# Designing a minibinder against an HD domain-containing protein

A phenylalanine stands out in this site on an HD domain-containing protein from Dothideomycetes: both helix 1 and helix 3 of a 63-residue minibinder rest against it. The structures and effects described here are unverified computer predictions, not measurements.

Target sequence: MSSIESSSELPVRLLCGVTIPDTALVSAALDSAKSVSTDYTHNHIVRSLLLGFIIADKLPHTQSRDREAHAIAAILHDTGFPIGHPPHSAVLSSDKRFEVDGANCARDFLKKHGKLGEWDKHRLQLVWDAIALHTIGTIVFEKEPEVQATACGIWADFQGPDRVPGGVLTWEEYNACVRVRINDMF

Starting binder: MKIDRNVLFDEFLEENGLTKEEADKVFKKAQKEFEEESKKEPQSPPQFFMILIKYALEELAKR

The two are predicted to dock like this:
Amino acid sequence: MSSIESSSELPVRLLCGVTIPDTALVSAALDSAKSVSTDYTHNHIVRSLLLGFIIADKLPHTQSRDREAHAIAAILHDTGFPIGHPPHSAVLSSDKRFEVDGANCARDFLKKHGKLGEWDKHRLQLVWDAIALHTIGTIVFEKEPEVQATACGIWADFQGPDRVPGGVLTWEEYNACVRVRINDMF
Amino acid sequence: MKIDRNVLFDEFLEENGLTKEEADKVFKKAQKEFEEESKKEPQSPPQFFMILIKYALEELAKR
Repeated sequence: MSSIESSSELPVRLLCGVTIPDTALVSAALDSAKSVSTDYTHNHIVRSLLLGFIIADKLPHTQSRDREAHAIAAILHDTGFPIGHPPHSAVLSSDKRFEVDGANCARDFLKKHGKLGEWDKHRLQLVWDAIALHTIGTIVFEKEPEVQATACGIWADFQGPDRVPGGVLTWEEYNACVRVRINDMF
Repeated sequence: MKIDRNVLFDEFLEENGLTKEEADKVFKKAQKEFEEESKKEPQSPPQFFMILIKYALEELAKR
């Protein structure tokens, strides 16, 4: 039996008009990402989360996805990023891609903060893949809906709505996300 | 793939202390490298941003 049914009934909240999961785990992920990110990187991950939910909720292939896993992947996707707060350096490697460092950091986060029995091997792998592959278009868009949804939001933040598949992201939605300042919202 | 210069890239460079002249130089270098890498294999917008960051850090290190 899949954990997807329990994920689809998660508590939610509105953030900049976008409905996202509002679980203790998602809140912890947001705190963790904020603690290691510059303001720009933190704003980027929040915009990537929001844009990914807008896009994925409108596309038939991705709308019935593990929304908590998608949110965690989007929030933590840049924790391997080399610009950040100095205490973060123990996570960063000298010999791996930043995507892999981020994926490993997210896996460690989930093992520490995830409820026992809710994060099986497959669910952990979805988050790891979403982060490790998010820059590799020829692979990431062949993966599970959660993996694709994460990449869609990240890519849209950088390239805007005109290149989003199906034209499902409007300029109004994109522009509402562009000026996110998470410190100003909390 | 082609990466348009948007306000978010300029915001990043400005917030990290680059002058407009430095930002123009950094963006041009990143665009050139991104185009060269794209000839070898498909590249993505996040890969462009990593190249941009590399050149931004190099420019700041010259001070």

Each candidate makes one change to the parent sequence, the best binder design up to that point.

## Helix 1 and the beginning of helix 3

Problem: What does L8V do to predicted affinity for the target?

Solution: It raises it, and the candidate becomes the parent sequence. In helix 1, L8 lies against target R47, D157 and V178 and makes a backbone hydrogen bond to Y40. Valine instead touches the rings of Y40 and F158, while binder K2 gains a backbone hydrogen bond to target R163. The shorter side chain may let the helix settle closer to these aromatics.

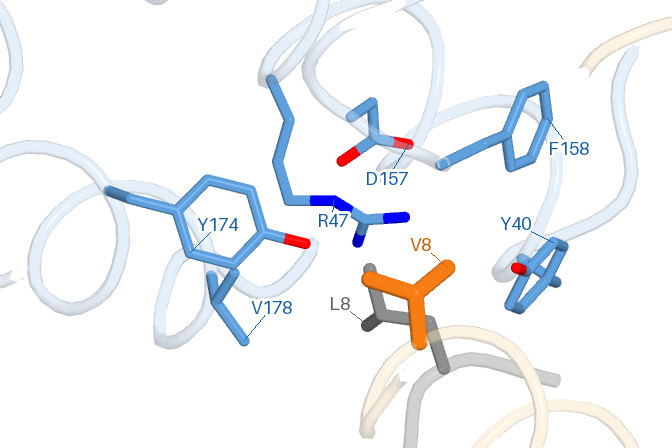
L8V near target Y40, R47, D157, F158 and V178, with the old side chain gray, the new one orange and target residues blue. Throughout, dashed lines are the polar contacts of just the one model drawn; only those that persist from model to model count as bonds in the text.

Problem: True or false: P45L is predicted to cost the binder some binding.

Solution: True, and the loss is large. P45, at the beginning of helix 3, nestles against target W155, F158 and Q159. With leucine, the model cannot place the binder reliably. Proline's compact, rigid ring probably both starts the helix and fits the aromatic surface.

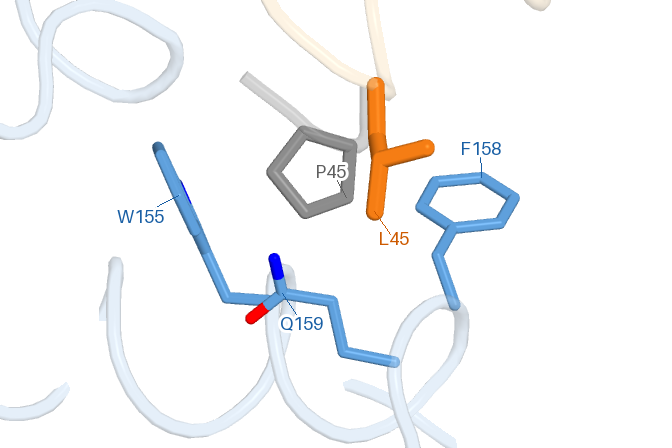
P45L beside target W155, F158 and Q159.

Problem: Is Q47S expected to increase affinity?

Solution: No; a large decrease is expected. Binder Q47 in helix 3 leans on target T135, and serine leaves no dependable bound arrangement. A short side chain may fail to reach that loop, though this contact hardly explains so big an effect.

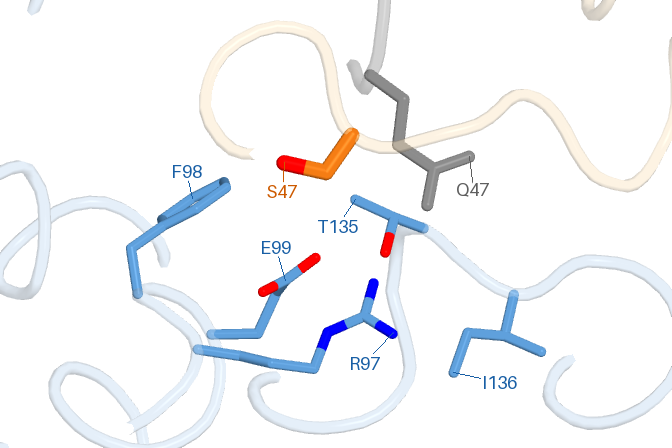
Q47S near target R97, F98, T135 and I136.

## Around target F158

Problem: Is the F49Y candidate predicted to be the better binder?

Solution: No, it is predicted to be worse. F49 in helix 3 sits among target Y40, F81 and F158. Tyrosine keeps these neighbors, and binder V8 picks up target R47, so the contacts do not explain the decline. The added hydroxyl may crowd the space.

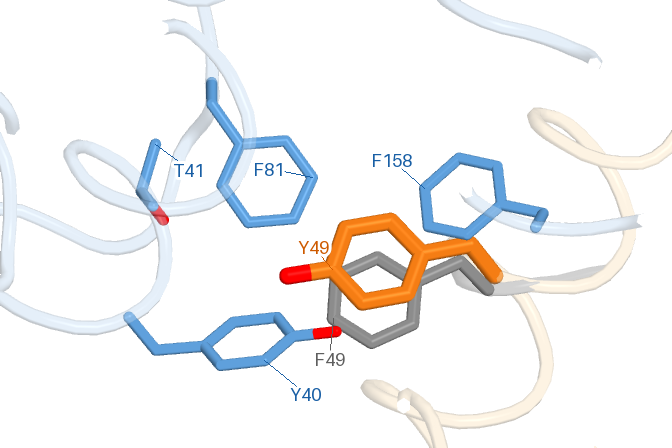
F49Y among target Y40, F81 and F158.

Problem: How should F9E rank against the parent sequence in predicted binding?

Solution: Far below it. F9 in helix 1 meets target F158, whereas glutamate finds no lasting partner, probably because a charged group suits that nonpolar ring poorly. The binder's K2 bond to target R163 and Q47 contact with T135 also disappear, and its E15 approaches the similarly charged target D39.

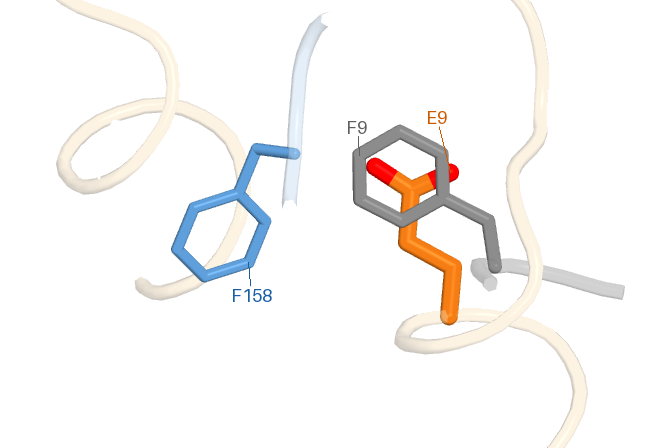
F9E beside target F158.

Problem: Should I expect F49Q to leave binding intact, or alter it?

Solution: Expect it to stay about intact, so the parent sequence stands. Glutamine keeps target F158 but gives up Y40 and F81. Position 49 apparently tolerates a flexible polar side chain, which suggests that tyrosine's trouble is shape more than polarity.

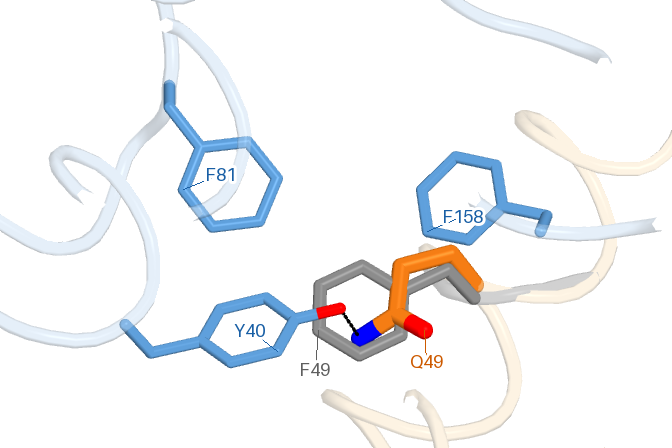
F49Q among target Y40, F81 and F158.

Problem: What does I3F do to predicted affinity?

Solution: It raises it, and the change is carried forward. I3, in the binder's N-terminal loop, has no persistent contact, but phenylalanine rests on target Q159. Binder M1 also reaches target R163, and E15 hydrogen-bonds to target T38. The broad ring may help anchor an otherwise loose end.

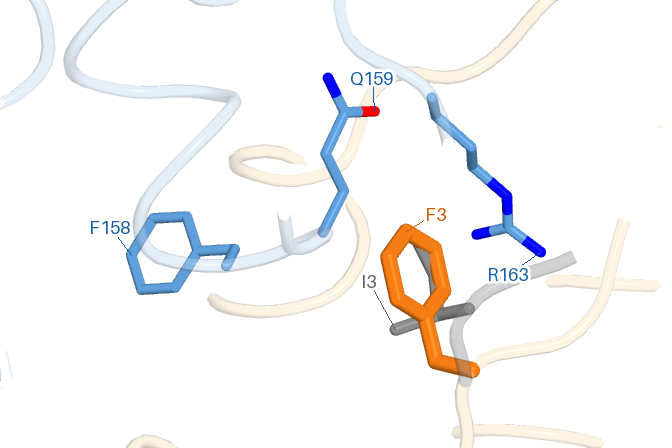
I3F near target F158, Q159 and R163.

## Along helix 3

Problem: True or false: with F3 in place, Q47S is predicted to cost binding.

Solution: True; the loss is again large. Glutamine still touches target T135, while serine yields no trustworthy complex. The new N-terminal contacts do not appear to compensate.

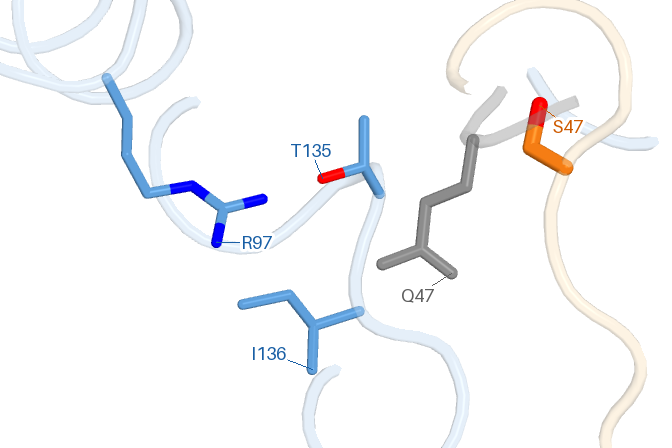
Q47S near target R97, T135 and I136.

Problem: Is L57F expected to increase affinity?

Solution: No; little difference is expected, and L57 stays. Farther along helix 3, leucine and phenylalanine both meet target I83. The ring gains no new partner, so either hydrophobic side chain seems to serve.

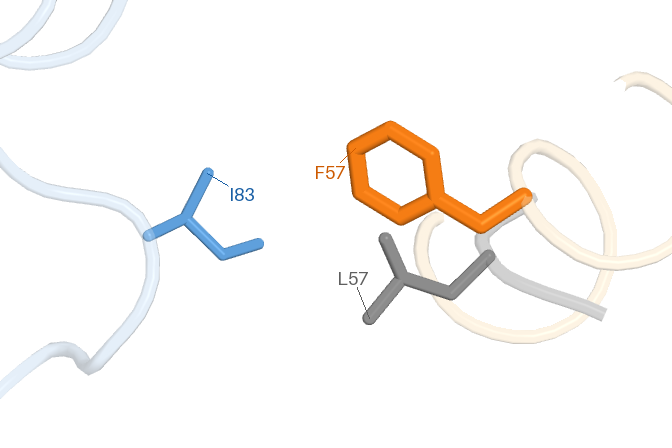
L57F beside target I83.

Problem: Is the I53V candidate predicted to be the better binder?

Solution: Yes, and it becomes the parent sequence. Isoleucine and valine both touch target F81, so the local contact does not explain the gain. Over in helix 1, binder E15 gains a hydrogen bond to the backbone of target D39, despite nearing its negative side chain. Trimming a methyl group may let the binder seat slightly differently.

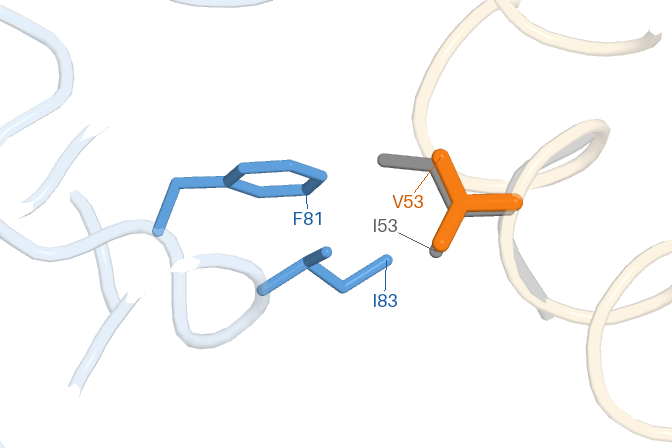
I53V near target F81 and I83.

## The target's Y40 helix and T135 loop

Problem: How should E11N rank against the parent sequence in predicted binding?

Solution: Far below it. In this parent sequence, E11 of helix 1 lies on target Y40, hydrogen-bonds to N43 and forms a salt bridge with R47. Shorter, neutral asparagine only grazes Y40. Binder V8 also loses target D157, and E15 loses its bonds to target T38 and D39. Glutamate's reach and charge probably help hold the helix in position.

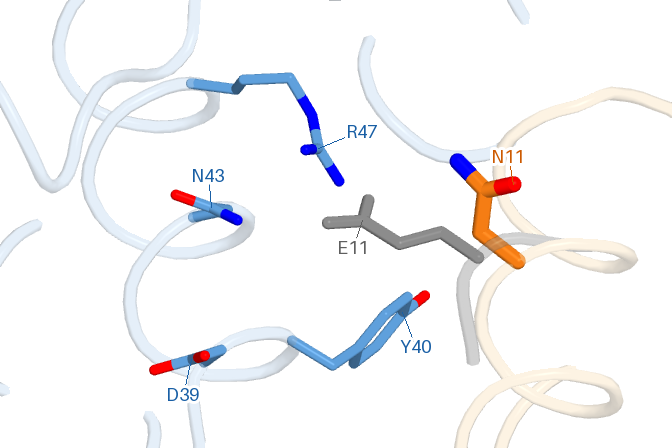
E11N near target D39, Y40, N43 and R47.

Problem: Should I expect E11T to leave binding intact, or alter it?

Solution: Expect it to alter binding for the worse. Threonine retains target Y40, perhaps why it fares less badly than asparagine, but loses N43 and R47. Binder V8 trades its packing against Y40 for a backbone hydrogen bond, and E15 again lets go of target T38 and D39.

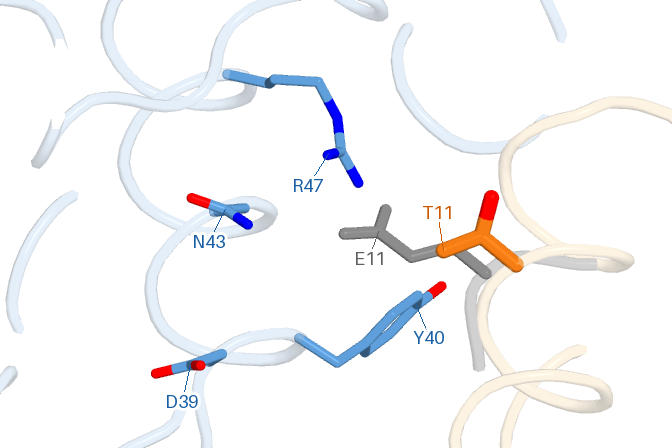
E11T near target D39, Y40, N43 and R47.

Problem: What does F12W do to predicted affinity?

Solution: It lowers it sharply. F12 in helix 1 spans target Y40 and I83, but tryptophan keeps only Y40. Binder E15 loses its bonds to target T38 and D39, suggesting that the bulkier ring displaces this part of the helix.

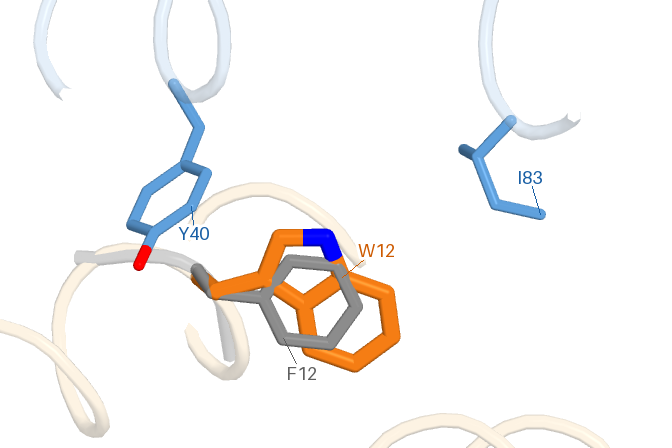
F12W beside target Y40 and I83.

Problem: True or false: Q47G is predicted to cost binding.

Solution: True, binding drops. Without a side chain, binder position 47 loses its hold on target T135, and K2 loses its bond to target R163. Both small replacements suggest that glutamine's length matters, though the contacts do not show why glycine costs less than serine.

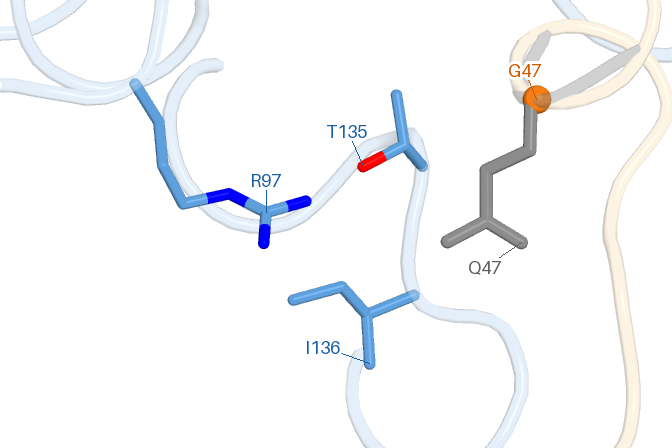
Q47G near target R97, T135 and I136.

Problem: Is E11R expected to increase affinity?

Solution: No; a large decrease is expected. Arginine hydrogen-bonds to the backbone of target V178, but gives up glutamate's partners and brings positive charge near target R47 and R181, where repulsion is likely. Binder M1, V7 and V8 also lose contact with target R163, V178 and D157, respectively.

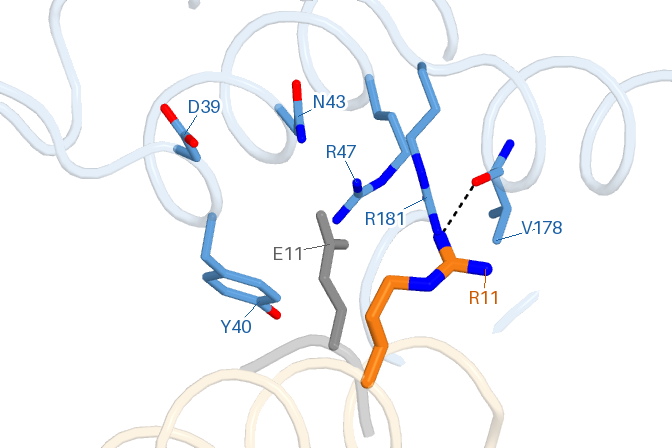
E11R near target Y40, N43, R47, V178 and R181.

## What this target wants from a binder

The best design carries L8V, I3F and I53V. It is predicted to bind far better than the starting binder, with a confidently modelled interface.

Final binder: MKFDRNVVFDEFLEENGLTKEEADKVFKKAQKEFEEESKKEPQSPPQFFMILVKYALEELAKR

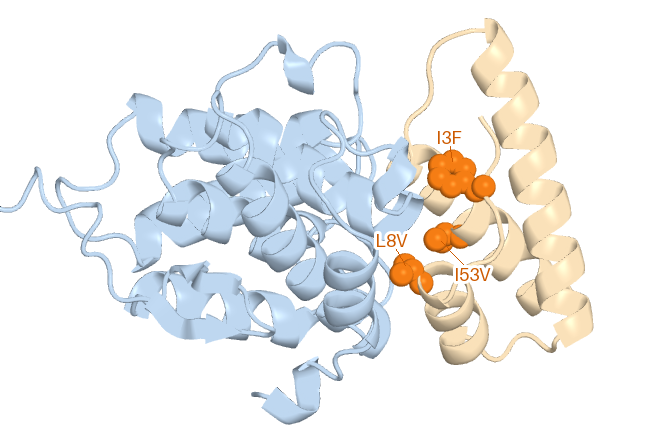
The whole final complex, with the target pale blue, the binder pale orange and side chains that differ from the start as orange spheres.

The predictions favor close-fitting nonpolar side chains over the target's aromatic surface: proline at binder position 45 against W155 and F158, phenylalanine at 9 against F158, and phenylalanine at 12 across Y40 and I83. Compact valines are preferred at 8 and 53, and an aromatic ring at 3 extends the interface to target Q159. Binder P46 and M50 also cover this surface, but no candidate tests them.

Among polar residues, the predictions favor glutamate at binder position 11, facing target N43 and R47, and glutamine at 47, reaching target T135. Position 57 accepts leucine or phenylalanine, and 49 accepts phenylalanine or glutamine.

They argue against shortening, neutralizing or reversing the charge of the side chain at binder position 11, shrinking the one at 47, putting an acid at 9, replacing the proline at 45 with leucine, and enlarging the rings at 12 and 49.